Side-chain replacements in a minibinder against a SPOR domain-containing protein

A phenylalanine stands among the leucines of a hydrophobic helix in the target, a SPOR domain-containing protein from Alphaproteobacteria. That helix, with nearby strands and aspartate-bearing loops, forms the site for a helical binder of 77 residues. All structures and binding effects described here are predicted by computation, and none is measured.

Target sequence: MNFLATSLLLCNQKNRMKLLACFLTGFLLLSNKTALAGDYLPPLHYVIIASIKAPKEASQTGQYGGNKFVANIAELESQYRAKCGDVRVWHTDLMDDEQVTWTPSYWFVFAGPGESLDEAKAIKQQNPCAAKGYIKRGSMVIPTRYYVCSDPKFMPNADRKAMCQGW

Starting binder sequence: SKIEELEELAEKGDKEGAINLMAEIIMEAKTLESLKKVLEDMAEVAFKVGKKGNKDMKKLYVDLQMMIKIVDEVMKQ

Here is the predicted structure of the unmutated complex.
């Protein structure tokens, strides 16, 4: 298959719009054949602190912010981080598991995840906001680079700074 | 519309057909604003179908959100 050669032929060097369209098309085609951007993490154990009903207009255009629907996730995460430290917010519709049902249409606040149930229990004990929470197993769909850069235990110290710059 | 055709392909589980149609729509866009709009429409389709249990559409939704962010960054320039 010569999709790369075809993509190069479609790209005009001085047309910003055409270059962007070629890049996005290449990104889309590579995503279909490899797990470059979106992929499922292995099952991990999330310490759930809170769940908030996501807005009905949850056709979101960004993961962190950039429109009104996603801006509320970033604000919610900031509020919880001010009180609870190392916590994150995600959407239950981007969670999956073979055994555990994730109720759709919620934003959830979590500590961890832990790679094991025991690790998640330790995280729960270390975070006062998580003391009354519960542990839930799931596979999150996220960009792989975001996961690595958000959790220092998955990256050697020497390489982390260069790889995660700009995240 | 092509977005309705995309939804039909996605609901049938025709991932390759859906990807090819999305590529066609992306290459047809004439402005940054229209490109962002079609990406948002595609993301809505992927999210709706993904909620029904289609794991490929959940992954595609994440990819589309990243593409929308890239377009937003370009529009700031």
């Amino acid at each position: 298959m010569n999709f790369l050669a075809t993509s190069l032929l479609l790209c005009n060097q001085k047309n910003r719009m055409k270059l962007l369209a070629c890049f996005l098309t290449g990104f889309l085609l590579l995503s279909n054949k490899t797990a470059l951007a979106g992929d499922y993490l292995p099952p991990l154990h999330y310490v759930i602190i809170a769940s908030i009903k996501a807005p009905k207009e949850a056709s979101q255009t960004g993961q962190y912010g950039g429109n009104k629907f996603v801006a509320n996730i970033a604000e919610l995460e900031s509020q919880y981080r001010a009180k609870c430290g190392d916590v994150r917010v995600w959407h239950t519709d981007l969670m999956d598991d073979e055994q555990v049902t994730w109720t759709p249409s919620y934003w959830f606040v979590f500590a961890g995840p832990g790679e094991s149930l025991d690790e998640a229990k330790a995280i729960k004990q270390q975070n006062p906001c998580a003391a009354k929470g519960y542990i839930k197993r799931g596979s999150m769909v996220i960009p792989t680079r975001y996961y690595v850069c958000s959790d220092p235990k998955f990256m050697p110290n020497a390489d982390r700074k260069a790889m995660c710059q700009g995240w | 519309s092509k977005i309705e055709e995309l939804e039909e392909l996605a609901e049938k589980g025709d991932k390759e057909g859906a990807i090819n149609l999305m590529a066609e729509i992306i290459m047809e866009a004439k402005t940054l604003e229209s490109l962002k709009k079609v990406l948002e429409d595609m993301a809505e389709v992927a999210f709706k179908v993904g909620k029904k249990g289609n794991k490929d559409m959940k992954k595609l939704y994440v990819d589309l959100q990243m593409m929308i962010k890239i377009v937003d960054e370009v529009m700031k320039q």

Each candidate is compared with the baseline, the best design so far. The first carries K55D, in binder helix 4, and its predicted affinity is far lower. Lys55 lies against target Tyr40 and forms a salt bridge with target Asp96, whereas the aspartate version cannot be placed reliably. A short acid probably covers the ring poorly and repels Asp96.

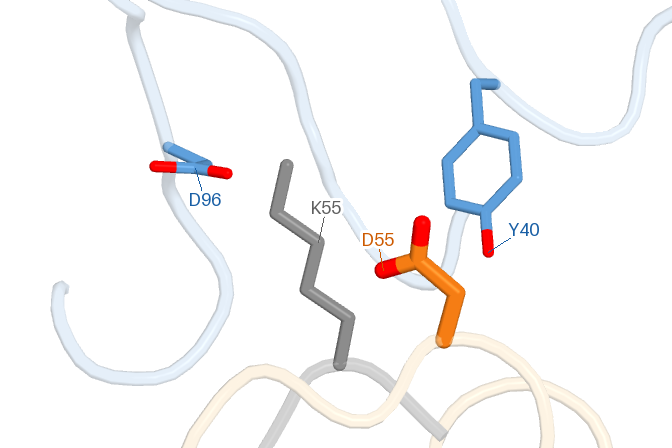
K55D is shown near target Tyr40 and Asp96, with the old side chain gray, the new one orange and target residues blue. Throughout, dashed lines are the polar contacts of just the one model drawn; the description keeps to bonds found in a majority of the models.

F47L, in helix 3, ranks better and becomes the baseline. Phe47 rests against target Asp93, while the smaller leucine only grazes target Ser59, Asp93 and Leu94. Elsewhere, the salt bridge to target Asp96 passes from binder Lys55 to Lys58, and binder Ile19 reaches target Leu29. Removing the ring may let the binder settle more comfortably, although some other contacts are lost.

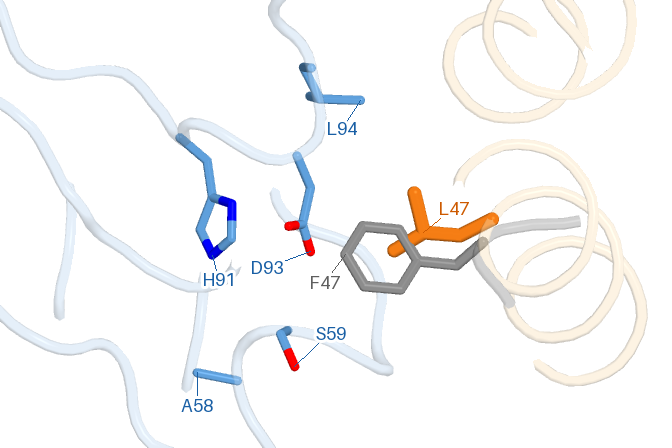
F47L is shown with target Ser59, Asp93 and Leu94.

With M27Q, in helix 2, predicted affinity is essentially unchanged, and methionine stays. Its packing against target Ala21 and Cys22 gives way to hydrogen bonds with target Thr25 and the Ala21 backbone. The polar gain seems to offset the nonpolar loss.

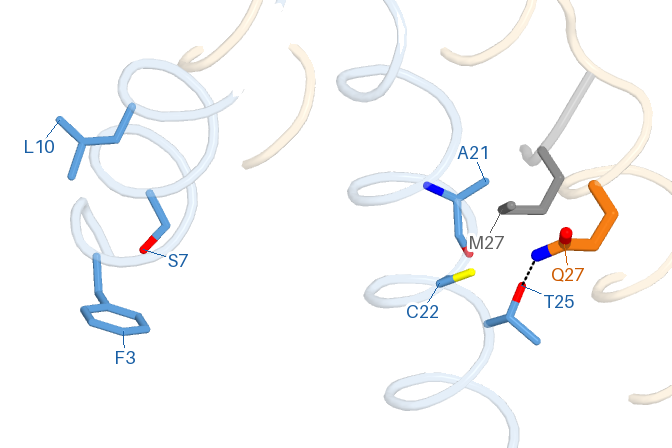
M27Q is shown with target Ala21, Cys22 and Thr25.

The replacement Y61Q, in helix 4, is predicted to destabilize the complex greatly. Tyr61 leans on target Leu94 and hydrogen-bonds to the backbone of target Thr61, but glutamine yields no dependable arrangement. Since glutamine can also form hydrogen bonds, the ring's reach and broad surface are probably what is missed.

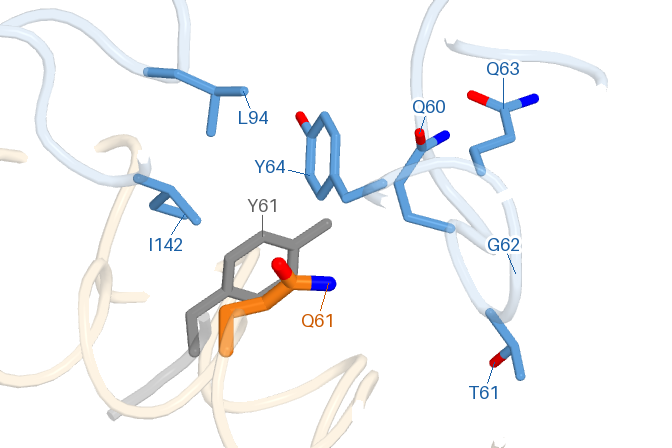
Y61Q is shown with target Thr61, Tyr64 and Leu94.

The next candidate combines D63T/M66E in helix 4, and predicted affinity rises. Thr63 preserves the aspartate's contact with target Phe27 and its hydrogen bond to the backbone of target Gly38. Glu66 gives up methionine's contacts with target Tyr146 and Tyr147, still touches Pro143, and gains a salt bridge to Arg145. That charge pairing is a plausible cause, but neither replacement is tested alone. Both are carried forward.

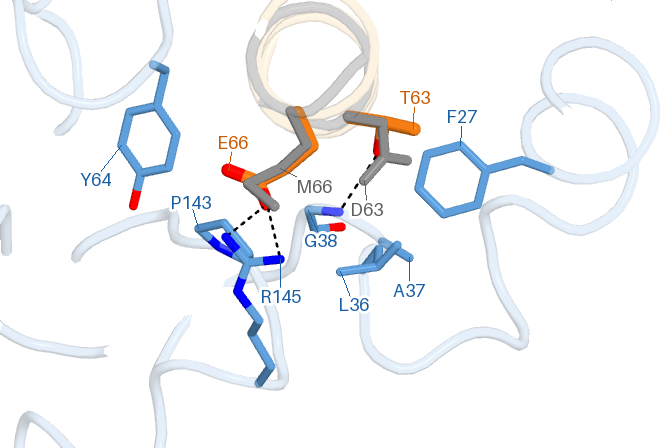
D63T/M66E is shown with target Phe27, Gly38, Pro143 and Arg145.

M22K, in helix 2, ranks far worse. Met22 sits against target Leu28, while lysine finds no lasting partner. The binder shifts, pulling its Ile26 and Met27 off target Ala21 and making new contacts with target Met17. A charge is probably too costly to bury against this hydrophobic helix.

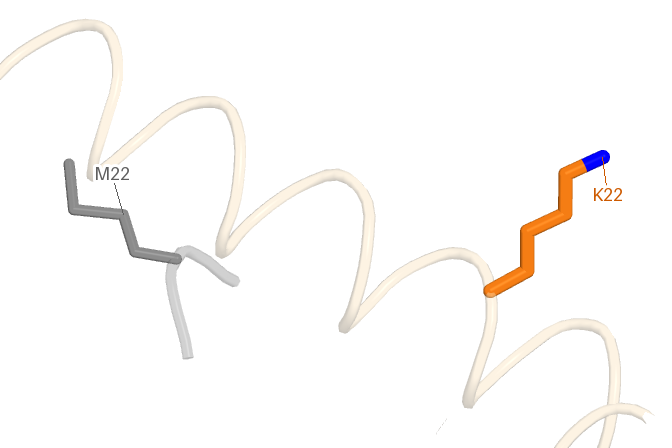
M22K is shown with the old binder laid onto the new pose.

For V62Y/K69L, both in helix 4, predicted affinity falls steeply. In the baseline, Val62 nestles among target Gly38, Val141, Ile142 and Pro143, and Lys69 lies near the like charge of target Arg145. The candidate has no trustworthy placement. Tyrosine may be too large for the valine's niche, though the leucine could also be responsible.

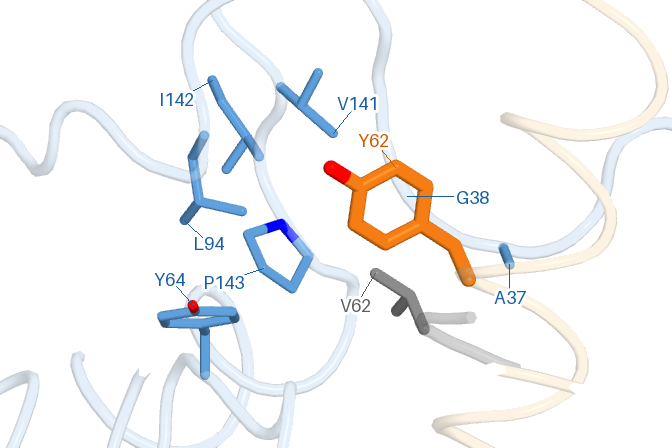
V62Y is shown with target Gly38, Val141, Ile142 and Pro143.

Reversing a charge with E66R gives a much lower predicted affinity. The glutamate's salt bridge to target Arg145 disappears, and arginine merely brushes target Leu36. Binder Lys55 and Lys58 also lose contacts with target Tyr40 and Asp96, respectively. Repulsion from Arg145 is the likely trigger.

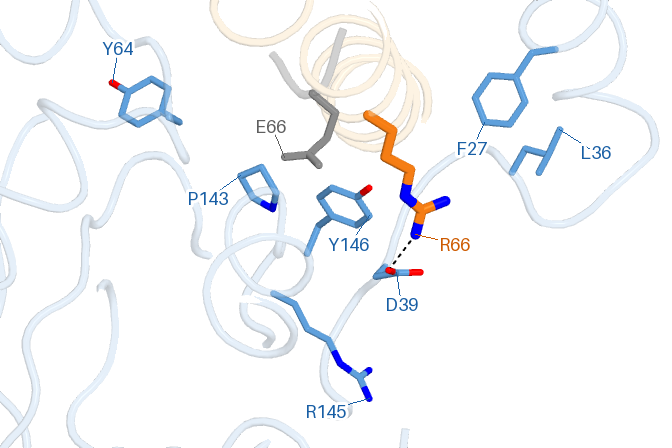
E66R is shown with target Leu36, Pro143 and Arg145.

The K55F candidate ranks far worse. Lys55 still lies along target Tyr40 in this baseline, and phenylalanine leaves the binder's position uncertain. A ring could in principle stack on tyrosine, so the result suggests that nonpolar surface alone cannot stand in for a flexible, positive side chain.

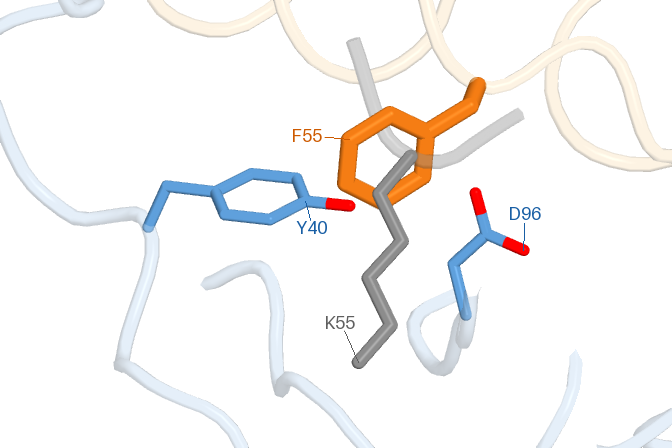
K55F is shown with target Tyr40 and Asp96.

One helical turn along, K58Q is predicted to destabilize the complex severely. Lys58 forms a salt bridge with target Asp96 and a hydrogen bond to the backbone of target Asp93. No convincing complex emerges with neutral glutamine, which suggests that this acidic loop needs a positive partner.

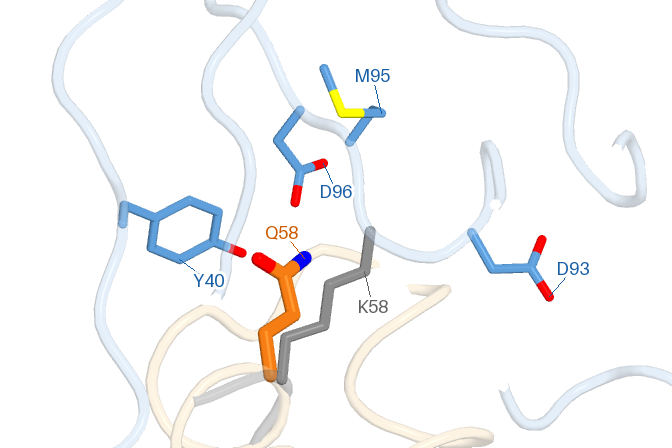
K58Q is laid onto the earlier design's pose, near target Asp93, Met95 and Asp96.

With L47S/V62F, predicted affinity falls sharply. Leu47 only skims target Ser59 and Leu94, whereas Val62 fits against target Val141, Ile142 and Pro143. The new contacts cannot be assigned reliably. Crowding by a ring at position 62 would fit both aromatic replacements, but each comes with a second change.

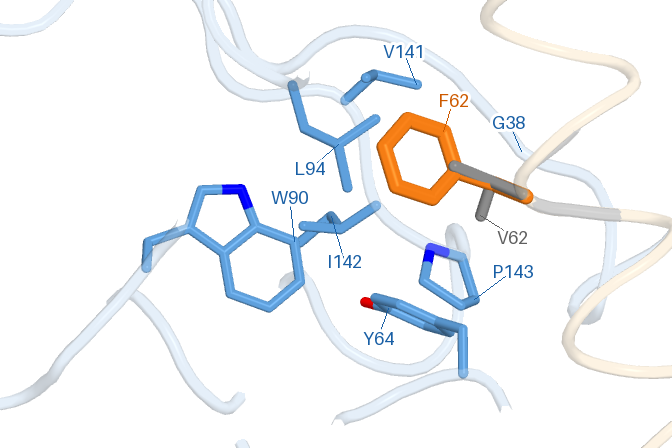
V62F is laid onto the earlier design's pose, near target Val141, Ile142 and Pro143.

The helix 3 pair L39K/E40V ranks far worse. Leu39 makes only glancing contact with target Leu24 and Glu40 has no regular partner, yet the candidate finds no clear placement. The contacts do not explain this, although lysine might disturb the binder's own packing.

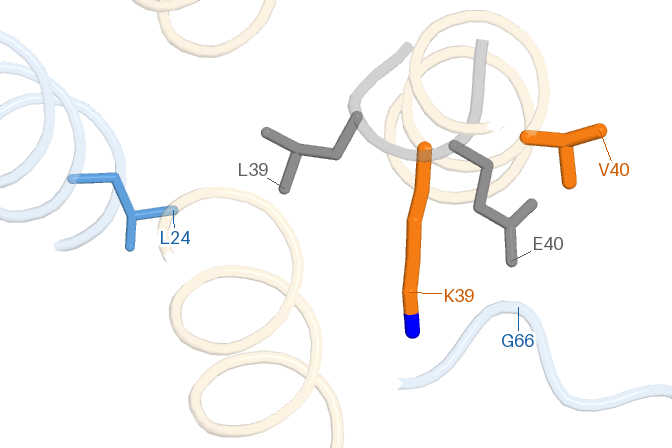
L39K/E40V is laid onto the earlier design's pose, near target Leu24 and Gly66.

K15N, in helix 2, leaves predicted affinity about level and is not kept. Neither side chain holds a persistent contact with the target in this comparison, which may explain the tolerance.

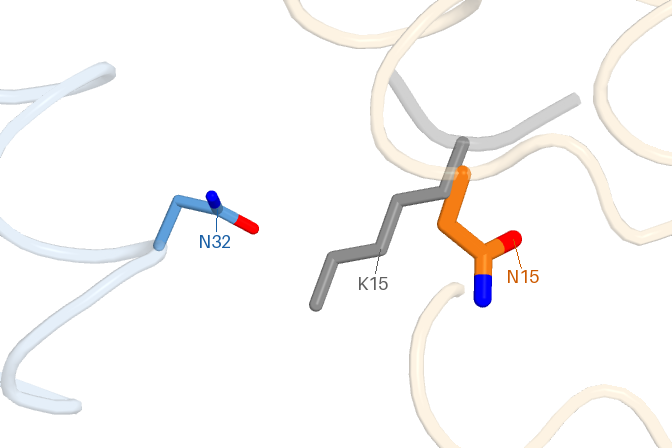
K15N is shown with target Asn32.

M27Q returns on the present baseline and again ranks about the same. Packing against target Ala21, Cys22 and Thr25 is exchanged for hydrogen bonds to Thr25 and the Ala21 backbone, apparently an even trade. Met27 remains.

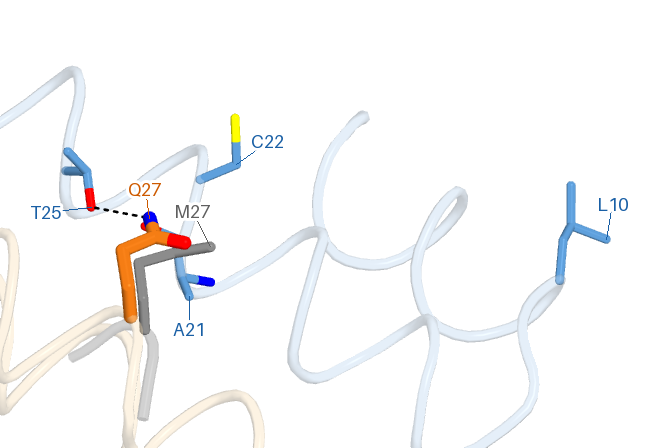
M27Q is shown with target Leu10, Ala21, Cys22 and Thr25.

A23Q, also in helix 2, is predicted to stabilize the complex and joins the baseline. Alanine scarcely reaches target Thr25, Leu28 and Leu29, whereas glutamine lies against Thr25 and hydrogen-bonds to its backbone. Binder Lys15 and Ile19 gain contact with target Asn32, while binder Lys59 and Val62 lose some packing. The longer side chain appears to fill a gap where a polar partner is available.

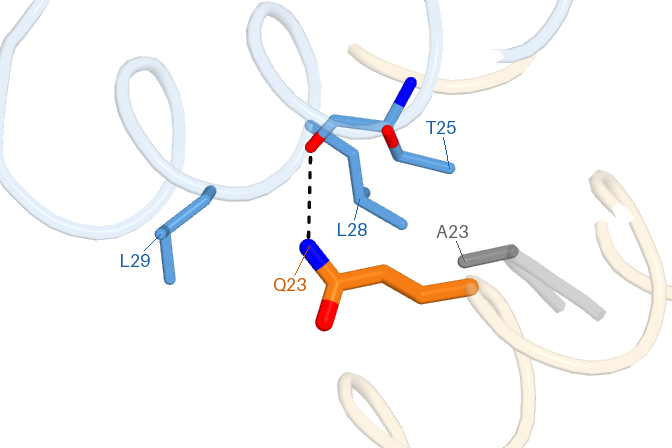
A23Q is shown with target Thr25, Leu28 and Leu29.

With K55T, predicted affinity is far lower. Lys55 now touches target Tyr40 and Asp96, and its backbone hydrogen-bonds to Tyr40. Threonine gives no reliable arrangement. Acidic, aromatic and small polar replacements all fare poorly here, suggesting that lysine's combination of length and positive charge matters.

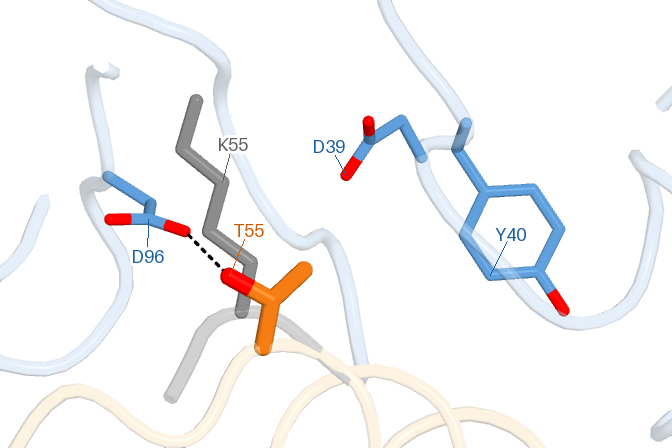
K55T is shown with target Asp39, Tyr40 and Asp96.

The best design overall carries A23Q/F47L/D63T/M66E. It ranks far better than the start, and its interface is modelled with confidence.

Final binder sequence: SKIEELEELAEKGDKEGAINLMQEIIMEAKTLESLKKVLEDMAEVALKVGKKGNKDMKKLYVTLQEMIKIVDEVMKQ

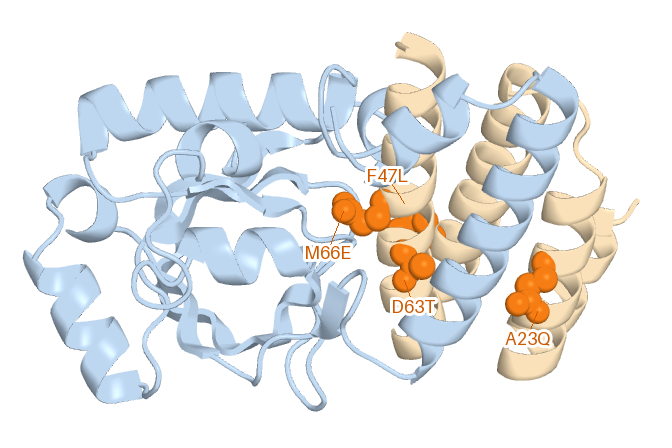
The final complex is shown with the target pale blue, the binder pale orange and the side chains that differ from the start as orange spheres.

The predictions favor a binder that covers the target's hydrophobic helix with nonpolar side chains, notably Met22 against target Leu28, accompanied by binder Ile19, Ile26, Leu35 and Met67. Near target Thr25 there is room for hydrogen bonding: glutamine is preferred to alanine at binder position 23 and matches methionine at 27. At binder position 47, leucine is preferred to phenylalanine.

On helix 4, they favor Lys55 and Lys58 beside target Tyr40 and Asp96, aromatic Tyr61 against target Leu94, and probably a compact residue such as valine at 62. Binder Thr63 and Glu66 are favored as a pair, facing target Phe27 and Arg145. The changes to avoid are removing either lysine or the tyrosine ring, placing a positive charge at 22 or 66, and, less certainly, introducing a bulky ring at 62 or a charge at 39.